Interviewer: The target is tRNA (adenine(22)-N(1))-methyltransferase from Peptoniphilus: MIKLSKRLRAIVNFCDKNKIIADIGTDHGFVPNFLYEEDYNRKIIATDISLNSLNKAIEFSELRGNKGKIEHIVCNGLEKIPPVDQIIIAGMGGILISKILDRDFEKARQAEKLILQPMQQVDYLRKFLYDKGFKILDEKIVFEDNKFFHIIVANYKAIKEEYRDIDLKVSKLLRNRKDKDLIEFLKYLINYNIFIIENIEGSSTRSIYKKDKLREENIELKEILDEVQK

The starting nanobody, numbered sequentially like the target, is: ELQLVESGGGLVQAGGSLTVSCAASGFTSSISFNHWSRQAPGKERELVATILPGIPPNYADTVKGRFTISRDNAKNTLYLQMNSLKPEDTAMYYCARMHIDDIDHYYWGQGTQVTVSG

Here is the predicted structure of the unmutated complex.
């Protein structure tokens, strides 16, 4: 059995059985091969913009005994993928994920499920999803290697939900569930902002403005933390 | 019981190197906000290096390029590698760690003395 990191395991756990699945930017090909070996009824497409990276994924498939079982495509984002049921975009920044989805919006909106794991700019990605008519169906937070990773599952509903700015930073779904990992993430955000306020260099007008914004954000974050711990 | 214990201090010649360490016990959360600070005789405590979840380490300008902060999560131990030491680096070195459940509260060790001669 292929050994996956906690982050990658959480990503593959959102994938359904007996589906056509595309892994965008597959890198070493761990996810495509794991998904195929977990359920031979899946059709797996693995892409990368880099031929060198995709060749590593092809070699890994051969090592696993999966030669010819995974369709490998060199392309930018979704450009050359066939129709698929589920799309994985992981290990990229939130802005890049948003651009990939926007550039090939027709393919993005036709997918039954998008499984998205931004490395940063998670708020940008949530804003994109809300503004473009996607519904966030599920989320998971994973703490690994001293970092919080966010996994967002969405599909297109053509309904633009209302949201507040804090909803872009802190998952509405996970708040409603009083999710344990969200509680830890909230404590992290509050303490991170305090650390920045206390240790920001200088006393310039820009620094004072930044500190005040962080204090305002912490008021909201503390209210949310109190509410989810009830 | 929450404890931080520094070790590895000592006397070193200018231009030399030294590693100080900080062993943590009793902390139940894997989330770790850590830093090293130092206090020279008659001076205020100053921040030396920080290591926070999800961001690169940060350093005071006076030590940037010479000092390296790191953490071994398996041993629950924080390190400060100090190279190209100068007499002005002479200080008591303290580690600090935030207990995530006590918002805005750092636990401090008792310190380890670093003395740079020459």
């Amino acid at each position: 059995m292929i050994k996956l990191s906690k982050r990658l395991r959480a990503i593959v756990n959102f994938c359904d059985k007996n589906k056509i699945i595309a892994d965008i930017g597959t890198d070493h090909g761990f996810v495509p091969n794991f998904l195929y070996e977990e359920d031979y009824n899946r059709k797996i497409i693995a892409t990368d913009i880099s031929l060198n990276s995709l060749n590593k994924a092809i070699e890994f498939s051969e090592l696993r005994g999966n030669k010819g079982k995974i369709e490998h495509i060199v392309c930018n984002g979704l450009e050359k993928i066939p129709p698929v049921d589920q799309i994985i975009i992981a290990g990229m920044g939130g802005i890049l994920i948003s651009k990939i989805l926007d550039r090939d919006f027709e393919k993005a909106r036709q997918a039954e499920k998008l499984i998205l794991q931004p490395m940063q700019q998670v708020d940008y990605l949530r804003k994109f999803l809300y503004d473009k008519g996607f519904k966030i169906l599920d989320e998971k937070i994973v703490f690994e290697d001293n970092k919080f990773f966010h996994i967002i599952v969405a599909n297109y509903k053509a309904i633009k939900e209302e949201y507040r700015d804090i909803d872009l930073k802190v998952s509405k779904l996970l708040r409603n569930r009083k999710d344990k990992d969200l509680i830890e993430f909230l404590k992290y955000l509050i303490n991170y902002n305090i650390f920045i306020i206390e240790n920001i260099e200088g006393s310039s007008t820009r620094s004072i403005y930044k500190k005040d914004k962080l204090r305002e954000e912490n008021i909201e974050l503390k209210e949310i933390l109190d509410e989810v711990q009830k | 019981e929450l404890q931080l214990v520094e070790s590895g201090g000592g006397l070193v010649q200018a231009g030399g190197s030294l590693t100080v360490s900080c062993a943590a016990s009793g902390f139940t959360s894997s989330i770790s906000f850590n830093h090293w600070s130092r206090q020279a005789p008659g001076k205020e405590r100053e921040l030396v290096a920080t290591i926070l979840p999800g961001i690169p380490p940060n350093y005071a300008d006076t030590v940037k390029g010479r000092f390296t902060i790191s953490r071994d999560n398996a041993k629950n131990t924080l390190y400060l590698q100090m190279n190209s030491l100068k007499p002005e680096d002479t200080a008591m070195y303290y580690c600090a760690r935030m207990h995530i459940d006590d918002i805005d509260h750092y636990y401090w060790g008792q310190g380890t003395q670093v003395t740079v001669s020459g």

Designer: Every structure and binding outcome here is a computed prediction, not a measurement.

Interviewer: The binder's Phe33, in CDR1, rests against target Tyr188, Asn191 and Tyr192, and its Gly54, in CDR2, hydrogen-bonds backbone to backbone with target Asn146. With Phe33Tyr+Gly54Ala, would you call the result stronger or weaker?

Designer: Much weaker, as predicted, with no reliable placement on the target. The added hydroxyl or methyl may crowd a close fit, but I can't separate their effects. The start remains the current lead.

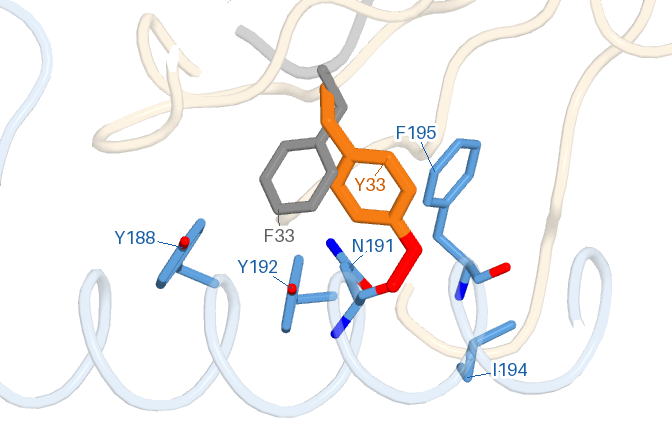
Phe33Tyr near target Tyr188, Asn191 and Tyr192, with the old side chain gray, the new one orange and target residues blue. In every panel, a dashed line is a polar contact in that particular model; a bond that most other predictions lack is treated as absent in the text.

Interviewer: In CDR3, Asp104 hydrogen-bonds through its backbone to target Asn191, touches Ile194 and sits near the similarly charged Glu198. Would Asp104Lys outcompete the current lead?

Designer: No, it is expected to lose, and its binding position is uncertain. Reversing the charge looks attractive beside a glutamate, but lysine may be too long for the space.

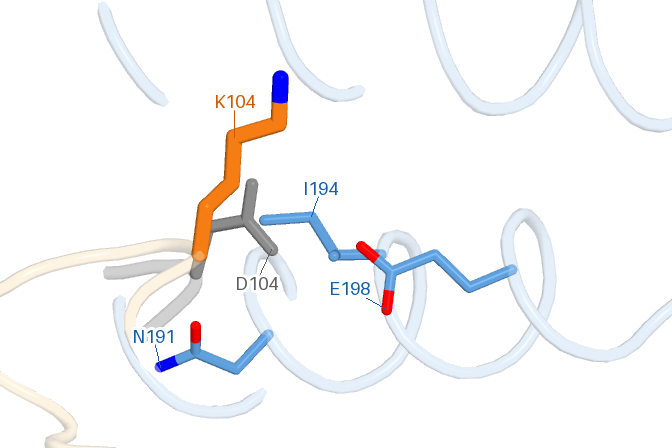
Asp104Lys beside target Asn191, Ile194 and Glu198.

Interviewer: Asp104Leu+Tyr106Ile replaces that same aspartate and a CDR3 tyrosine that grazes target Phe195. Pick the word for its binding: stronger or weaker?

Designer: Weaker, by prediction, with no dependable contacts to inspect. Leucine might seem suited to target Ile194, but its bulk may fit poorly, or the lost tyrosine may matter.

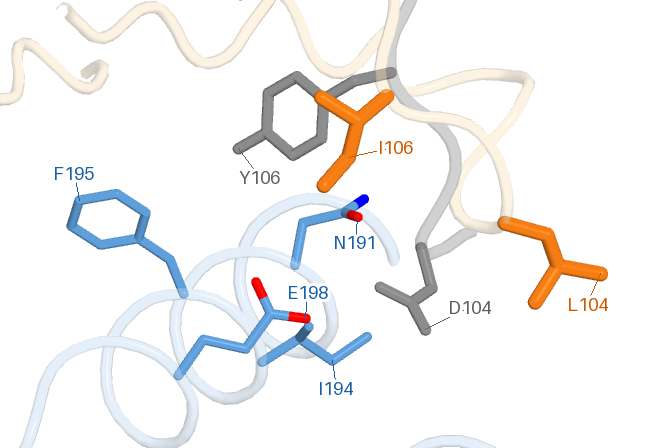
Asp104Leu+Tyr106Ile with target Asn191, Ile194, Phe195 and Glu198.

Interviewer: The binder's Ile31, in CDR1, nestles against target Phe143, Phe148 and Glu184, while its Leu52, in CDR2, lies on target Tyr192 and Phe195. What's the likely effect of Ile31Arg+Leu52Met?

Designer: Likely a large loss in predicted binding, and the complex is poorly defined. Arginine brings charge to a largely aromatic patch, and methionine is more flexible than leucine, so either could loosen the packing.

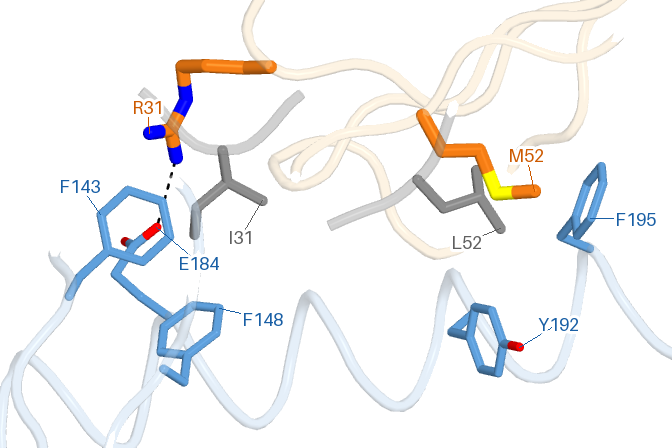
Ile31Arg+Leu52Met among target Phe143, Phe148, Glu184, Tyr192 and Phe195.

Interviewer: Ile100, in CDR3, leans on target Lys187, and its backbone hydrogen-bonds to target Asn191. Would Ile100Pro make a stronger or weaker binder?

Designer: A far weaker one in the prediction, without a trustworthy pose. Proline has no amide hydrogen and restricts the backbone, so it plausibly disrupts that bond or the loop shape supporting it.

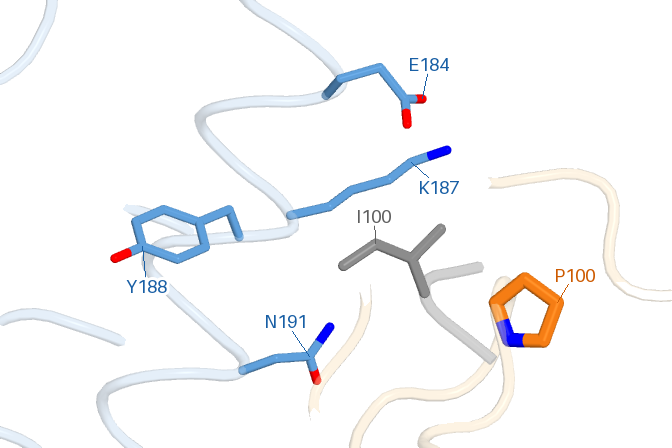
Ile100Pro, laid onto the earlier design's pose, near target Glu184, Lys187, Tyr188 and Asn191.

Interviewer: Phe33Arg+Ile100Val replaces the ring lying on target Tyr188 and Tyr192 and shortens the side chain on target Lys187. Would it outcompete the current lead?

Designer: No, it is predicted to lose, and no clear arrangement emerges. Arginine may be a poor substitute for a ring among tyrosines, though valine's reduced packing could contribute.

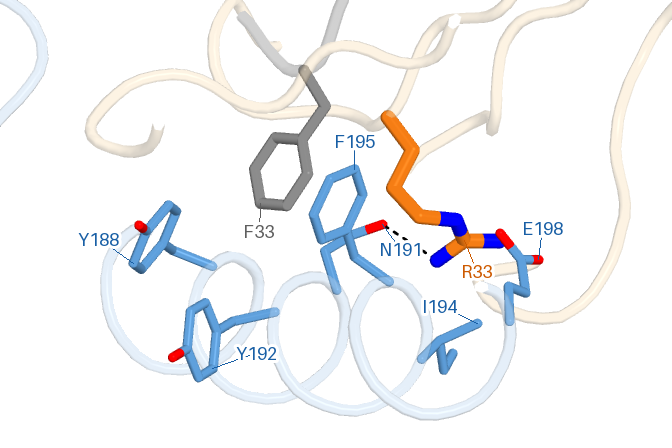
Phe33Arg facing target Tyr188, Asn191, Tyr192 and Phe195.

Interviewer: Gly54Gln+Met98Tyr alters the glycine bonded to target Asn146 and a CDR3 methionine touching target Asn191. Stronger or weaker?

Designer: Weaker, as modelled. Both changes add bulk at the interface, but without a settled pose I can't say whether either clashes. The start is still the current lead.

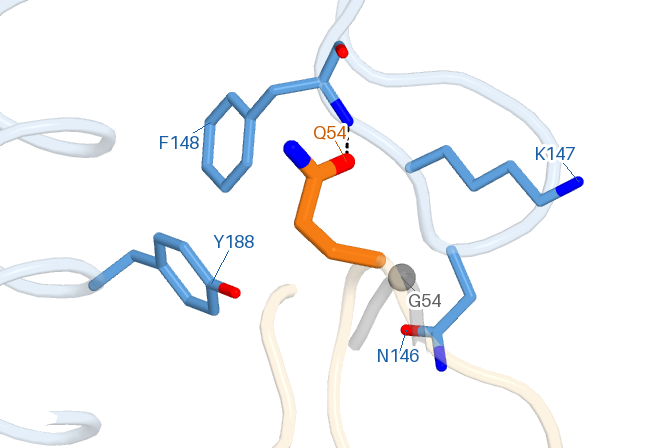
Gly54Gln beside target Asn146, Lys147, Phe148 and Tyr188.

Interviewer: Back to the binder's Asp104, next to target Asn191, Ile194 and Glu198. What's the likely effect of Asp104Gly?

Designer: A large predicted gain, and this candidate becomes the current lead. Gly104 gives up the Ile194 contact but keeps the backbone bond to Asn191, which the binder's Ile103 now touches too. The binder's Ile31 loses contact with target Glu184. I infer that glycine removes the repulsion from Glu198 without the bulk of lysine or leucine, letting the loop settle against the helix.

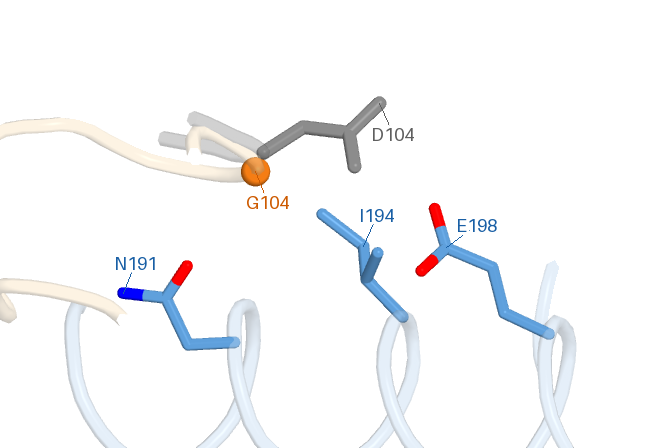
Asp104Gly beside target Asn191, Ile194 and Glu198.

Interviewer: The binder's Ile100 now contacts target Lys187 and Tyr188, and its Ile103 contacts target Ile190 and Asn191. Would you call Ile100Thr+Ile103Asn stronger or weaker?

Designer: Much weaker, the prediction says, and it can't place the binder with confidence. Both changes make hydrophobic side chains polar, which probably undermines CDR3's packing on the helix, though their shares are unknown.

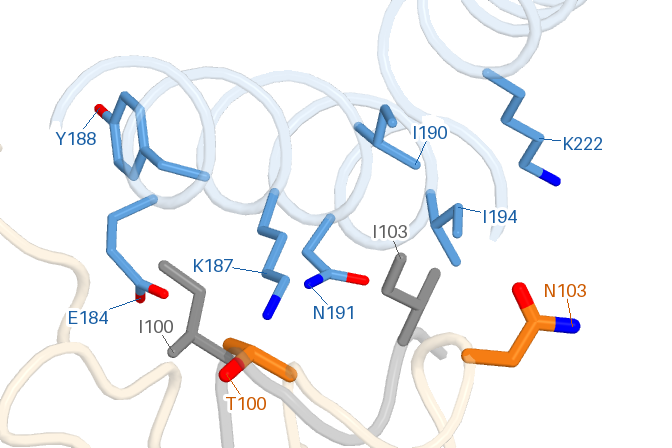
Ile100Thr+Ile103Asn along target Lys187, Tyr188, Ile190 and Asn191.

Interviewer: Phe33Asn changes only the ring that meets target Tyr188, Asn191 and Tyr192. Would it beat the current lead to the target?

Designer: No, it is expected to lose. Asn33 forms hydrogen bonds with Asn191, but the pose shifts. The binder's Ile31 and Leu52 move onto Tyr188 as its Pro53 loses packing there. Its Met98 leaves Asn191, and framework Arg71 loses a hydrogen bond to target Asn146. The new bonds apparently don't repay the lost aromatic packing.

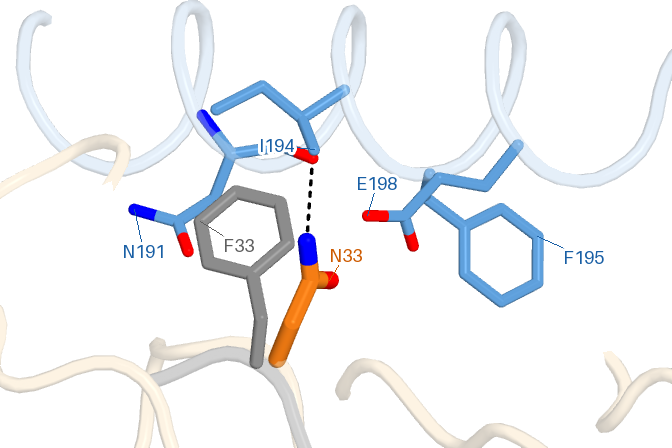
Phe33Asn, with the old binder laid onto the new pose, near target Asn191, Ile194, Phe195 and Glu198.

Interviewer: The binder's Leu52 sits against target Tyr192 and Phe195. Which word fits Leu52Tyr: stronger or weaker?

Designer: Weaker, by a wide predicted margin, with no credible bound arrangement. An aromatic surface doesn't necessarily welcome another ring, and tyrosine may be too large for the space leucine fills.

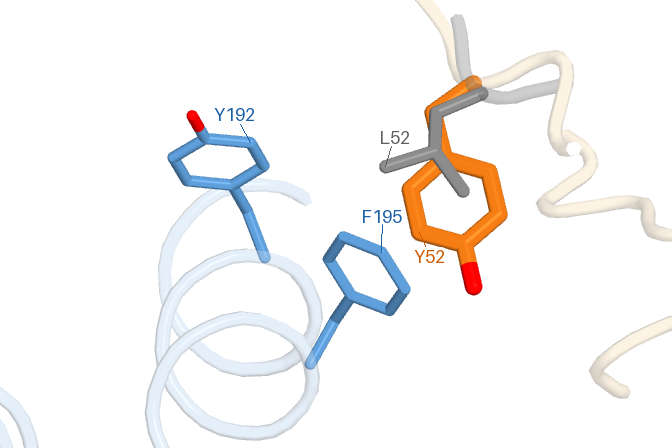
Leu52Tyr against target Tyr192 and Phe195.

Interviewer: The binder's Gly54 has its backbone bond to target Asn146, while His99, in CDR3, has no consistent contact. What's the likely effect of Gly54Asp+His99Asp?

Designer: A large gain in computed binding, making this the current lead. Asp54 keeps that bond, adds one to the backbone of target Phe148, and fits against Phe148 and Tyr188. Asp99 only brushes target Asn191. Elsewhere, the binder's Phe33 and Leu47 reach target Phe195 and its Ile31 regains Glu184, while its Pro53 leaves Asn146. A short carboxylate suits a backbone amide, so Asp54 offers a plausible explanation, but Asp99 could also help by shaping CDR3.

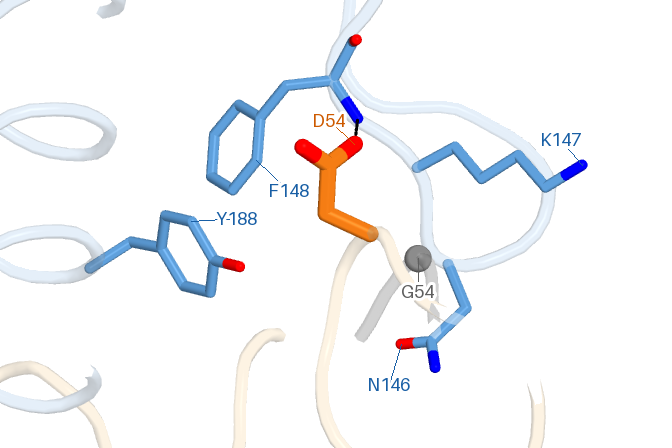
Gly54Asp beside target Asn146, Lys147, Phe148 and Tyr188.

Interviewer: Take that Asp54, bonded to target Asn146 and Phe148. Would Asp54Leu give a stronger or weaker binder?

Designer: Far weaker, as modelled. Leu54 touches target Lys147, Phe148 and Tyr188, but the hydrogen bonds are gone, as is one from the binder's Leu52 backbone to Asn146. Leucine is shaped roughly like aspartate, which suggests that polar bonding matters more here than filling space.

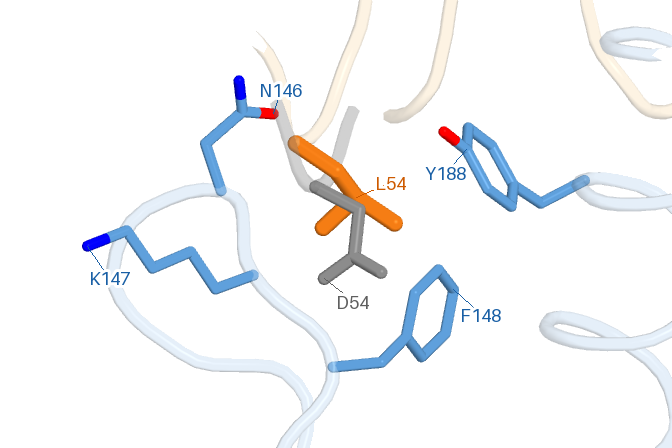
Asp54Leu with target Asn146, Lys147, Phe148 and Tyr188.

Interviewer: In the current lead, CDR1's Ser30 only skims target Phe143, and CDR2's Ile55 hardly reaches target Tyr192. Would Ser30Arg+Ile55Arg outcompete it?

Designer: Yes, it is predicted to, and it becomes the current lead. Arg30 lies along Phe143 and forms a salt bridge with target Glu184. Arg55 rests on Tyr192 and hydrogen-bonds to target Tyr188, although the binder's Tyr106 loses contact with target Phe195. Arginine's long stem and charged tip seem to suit these loosely engaged positions, but neither change can be credited alone.

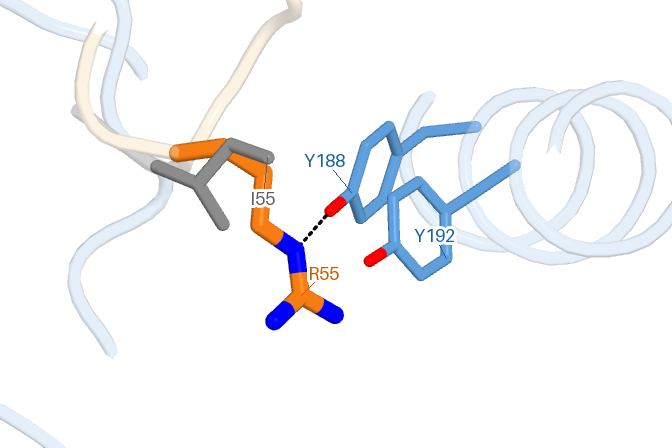
Ile55Arg beside target Tyr188 and Tyr192.

Interviewer: The binder's Leu52 covers target Tyr192 and Phe195, with its backbone bonded to Asn146. For Leu52Asp, is the word stronger or weaker?

Designer: Weaker, by prediction. Asp52 retains the backbone bond but loses the packing on both rings, and a new contact between binder Pro53 and target Phe143 apparently doesn't compensate. Together with the tyrosine result, this points to a medium-sized hydrophobic side chain here.

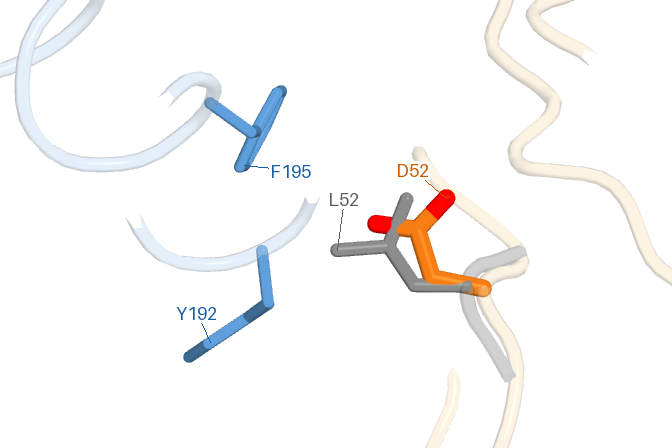
Leu52Asp against target Tyr192 and Phe195.

Interviewer: The binder's Asp54 bonds to target Asn146 and Phe148, and its Ile100 now touches target Glu184 and Lys187 while bonding to Asn191. What's the likely effect of Asp54Asn+Ile100Lys?

Designer: Likely a large loss in modelled binding, with a pose too uncertain to read. Asparagine may accept the Phe148 bond less well, and lysine may be repelled by Lys187 despite the nearby glutamate. Either could be responsible.

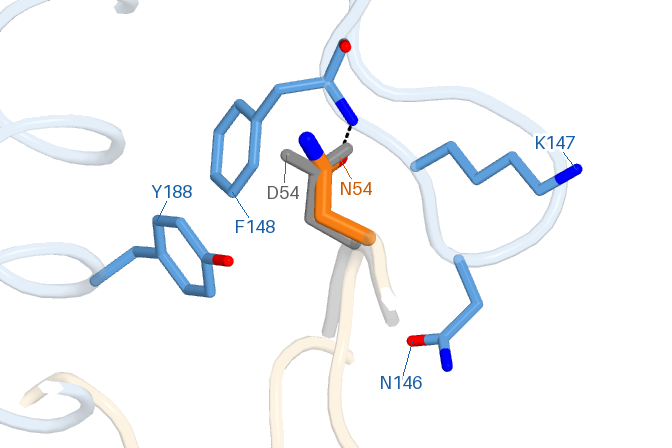
Asp54Asn near target Asn146, Lys147, Phe148 and Tyr188.

Interviewer: The binder's Ile31 touches target Phe143, Phe148 and Glu184. With Ile31Pro, would you call the result stronger or weaker?

Designer: Weaker, as computed, so the current lead stays. Pro31 keeps Phe143 and Glu184 but no longer contacts Phe148. Its compact ring probably lacks isoleucine's reach and may also constrain CDR1.

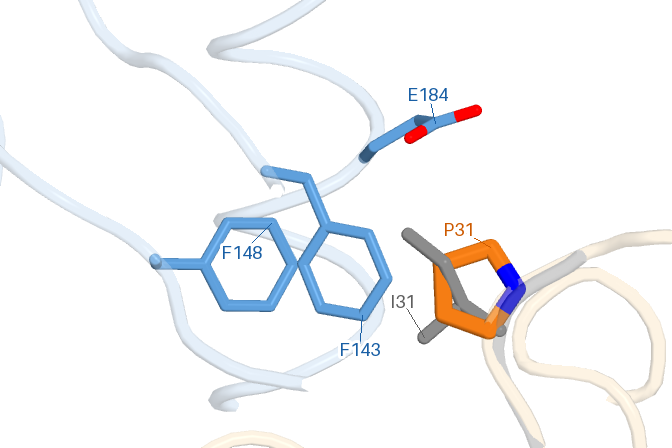
Ile31Pro among target Phe143, Phe148 and Glu184.

Interviewer: Which candidate is best overall?

Designer: The one carrying Ser30Arg+Gly54Asp+Ile55Arg+His99Asp+Asp104Gly. It is predicted to bind far better than the start, with a confidently modelled interface. Its sequence is: ELQLVESGGGLVQAGGSLTVSCAASGFTSRISFNHWSRQAPGKERELVATILPDRPPNYADTVKGRFTISRDNAKNTLYLQMNSLKPEDTAMYYCARMDIDDIGHYYWGQGTQVTVSG

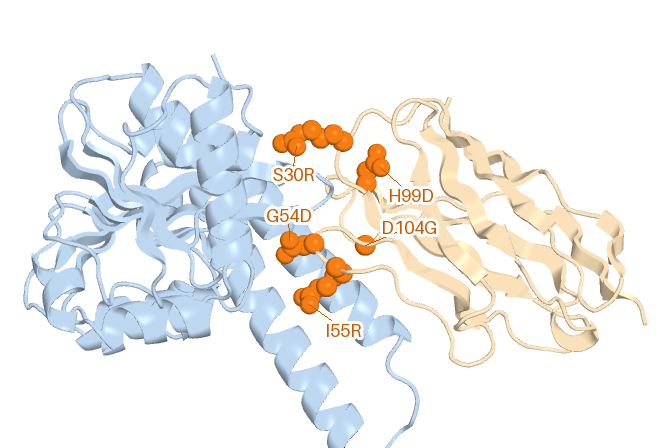
The whole final complex, with the target pale blue, the binder pale orange and side chains that differ from the start as orange spheres.

Interviewer: So what does this target want from a binder?

Designer: The predictions favor well-fitted hydrophobic packing along the target helix from Glu184 to Phe195. On the binder, that means phenylalanine at 33, leucine at 52 and probably isoleucines at 100 and 103, with Ile31 reaching the neighboring strand residues Phe143 and Phe148.

They also favor backbone bonds from binder positions 100 and 104 to target Asn191, with glycine at 104, and an aspartate at 54 that bonds to the target backbone at Asn146 and Phe148. Arginines at 30 and 55 help as a pair, and the binder's Asp101 keeps a salt bridge with target Lys187. The separate contribution of binder Asp99 is unknown.

They disfavor proline at 31 or 100, asparagine at 33, tyrosine or aspartate at 52, leucine at 54 and lysine at 104. Added polar groups seem to pay where they find a partner without displacing good hydrophobic packing.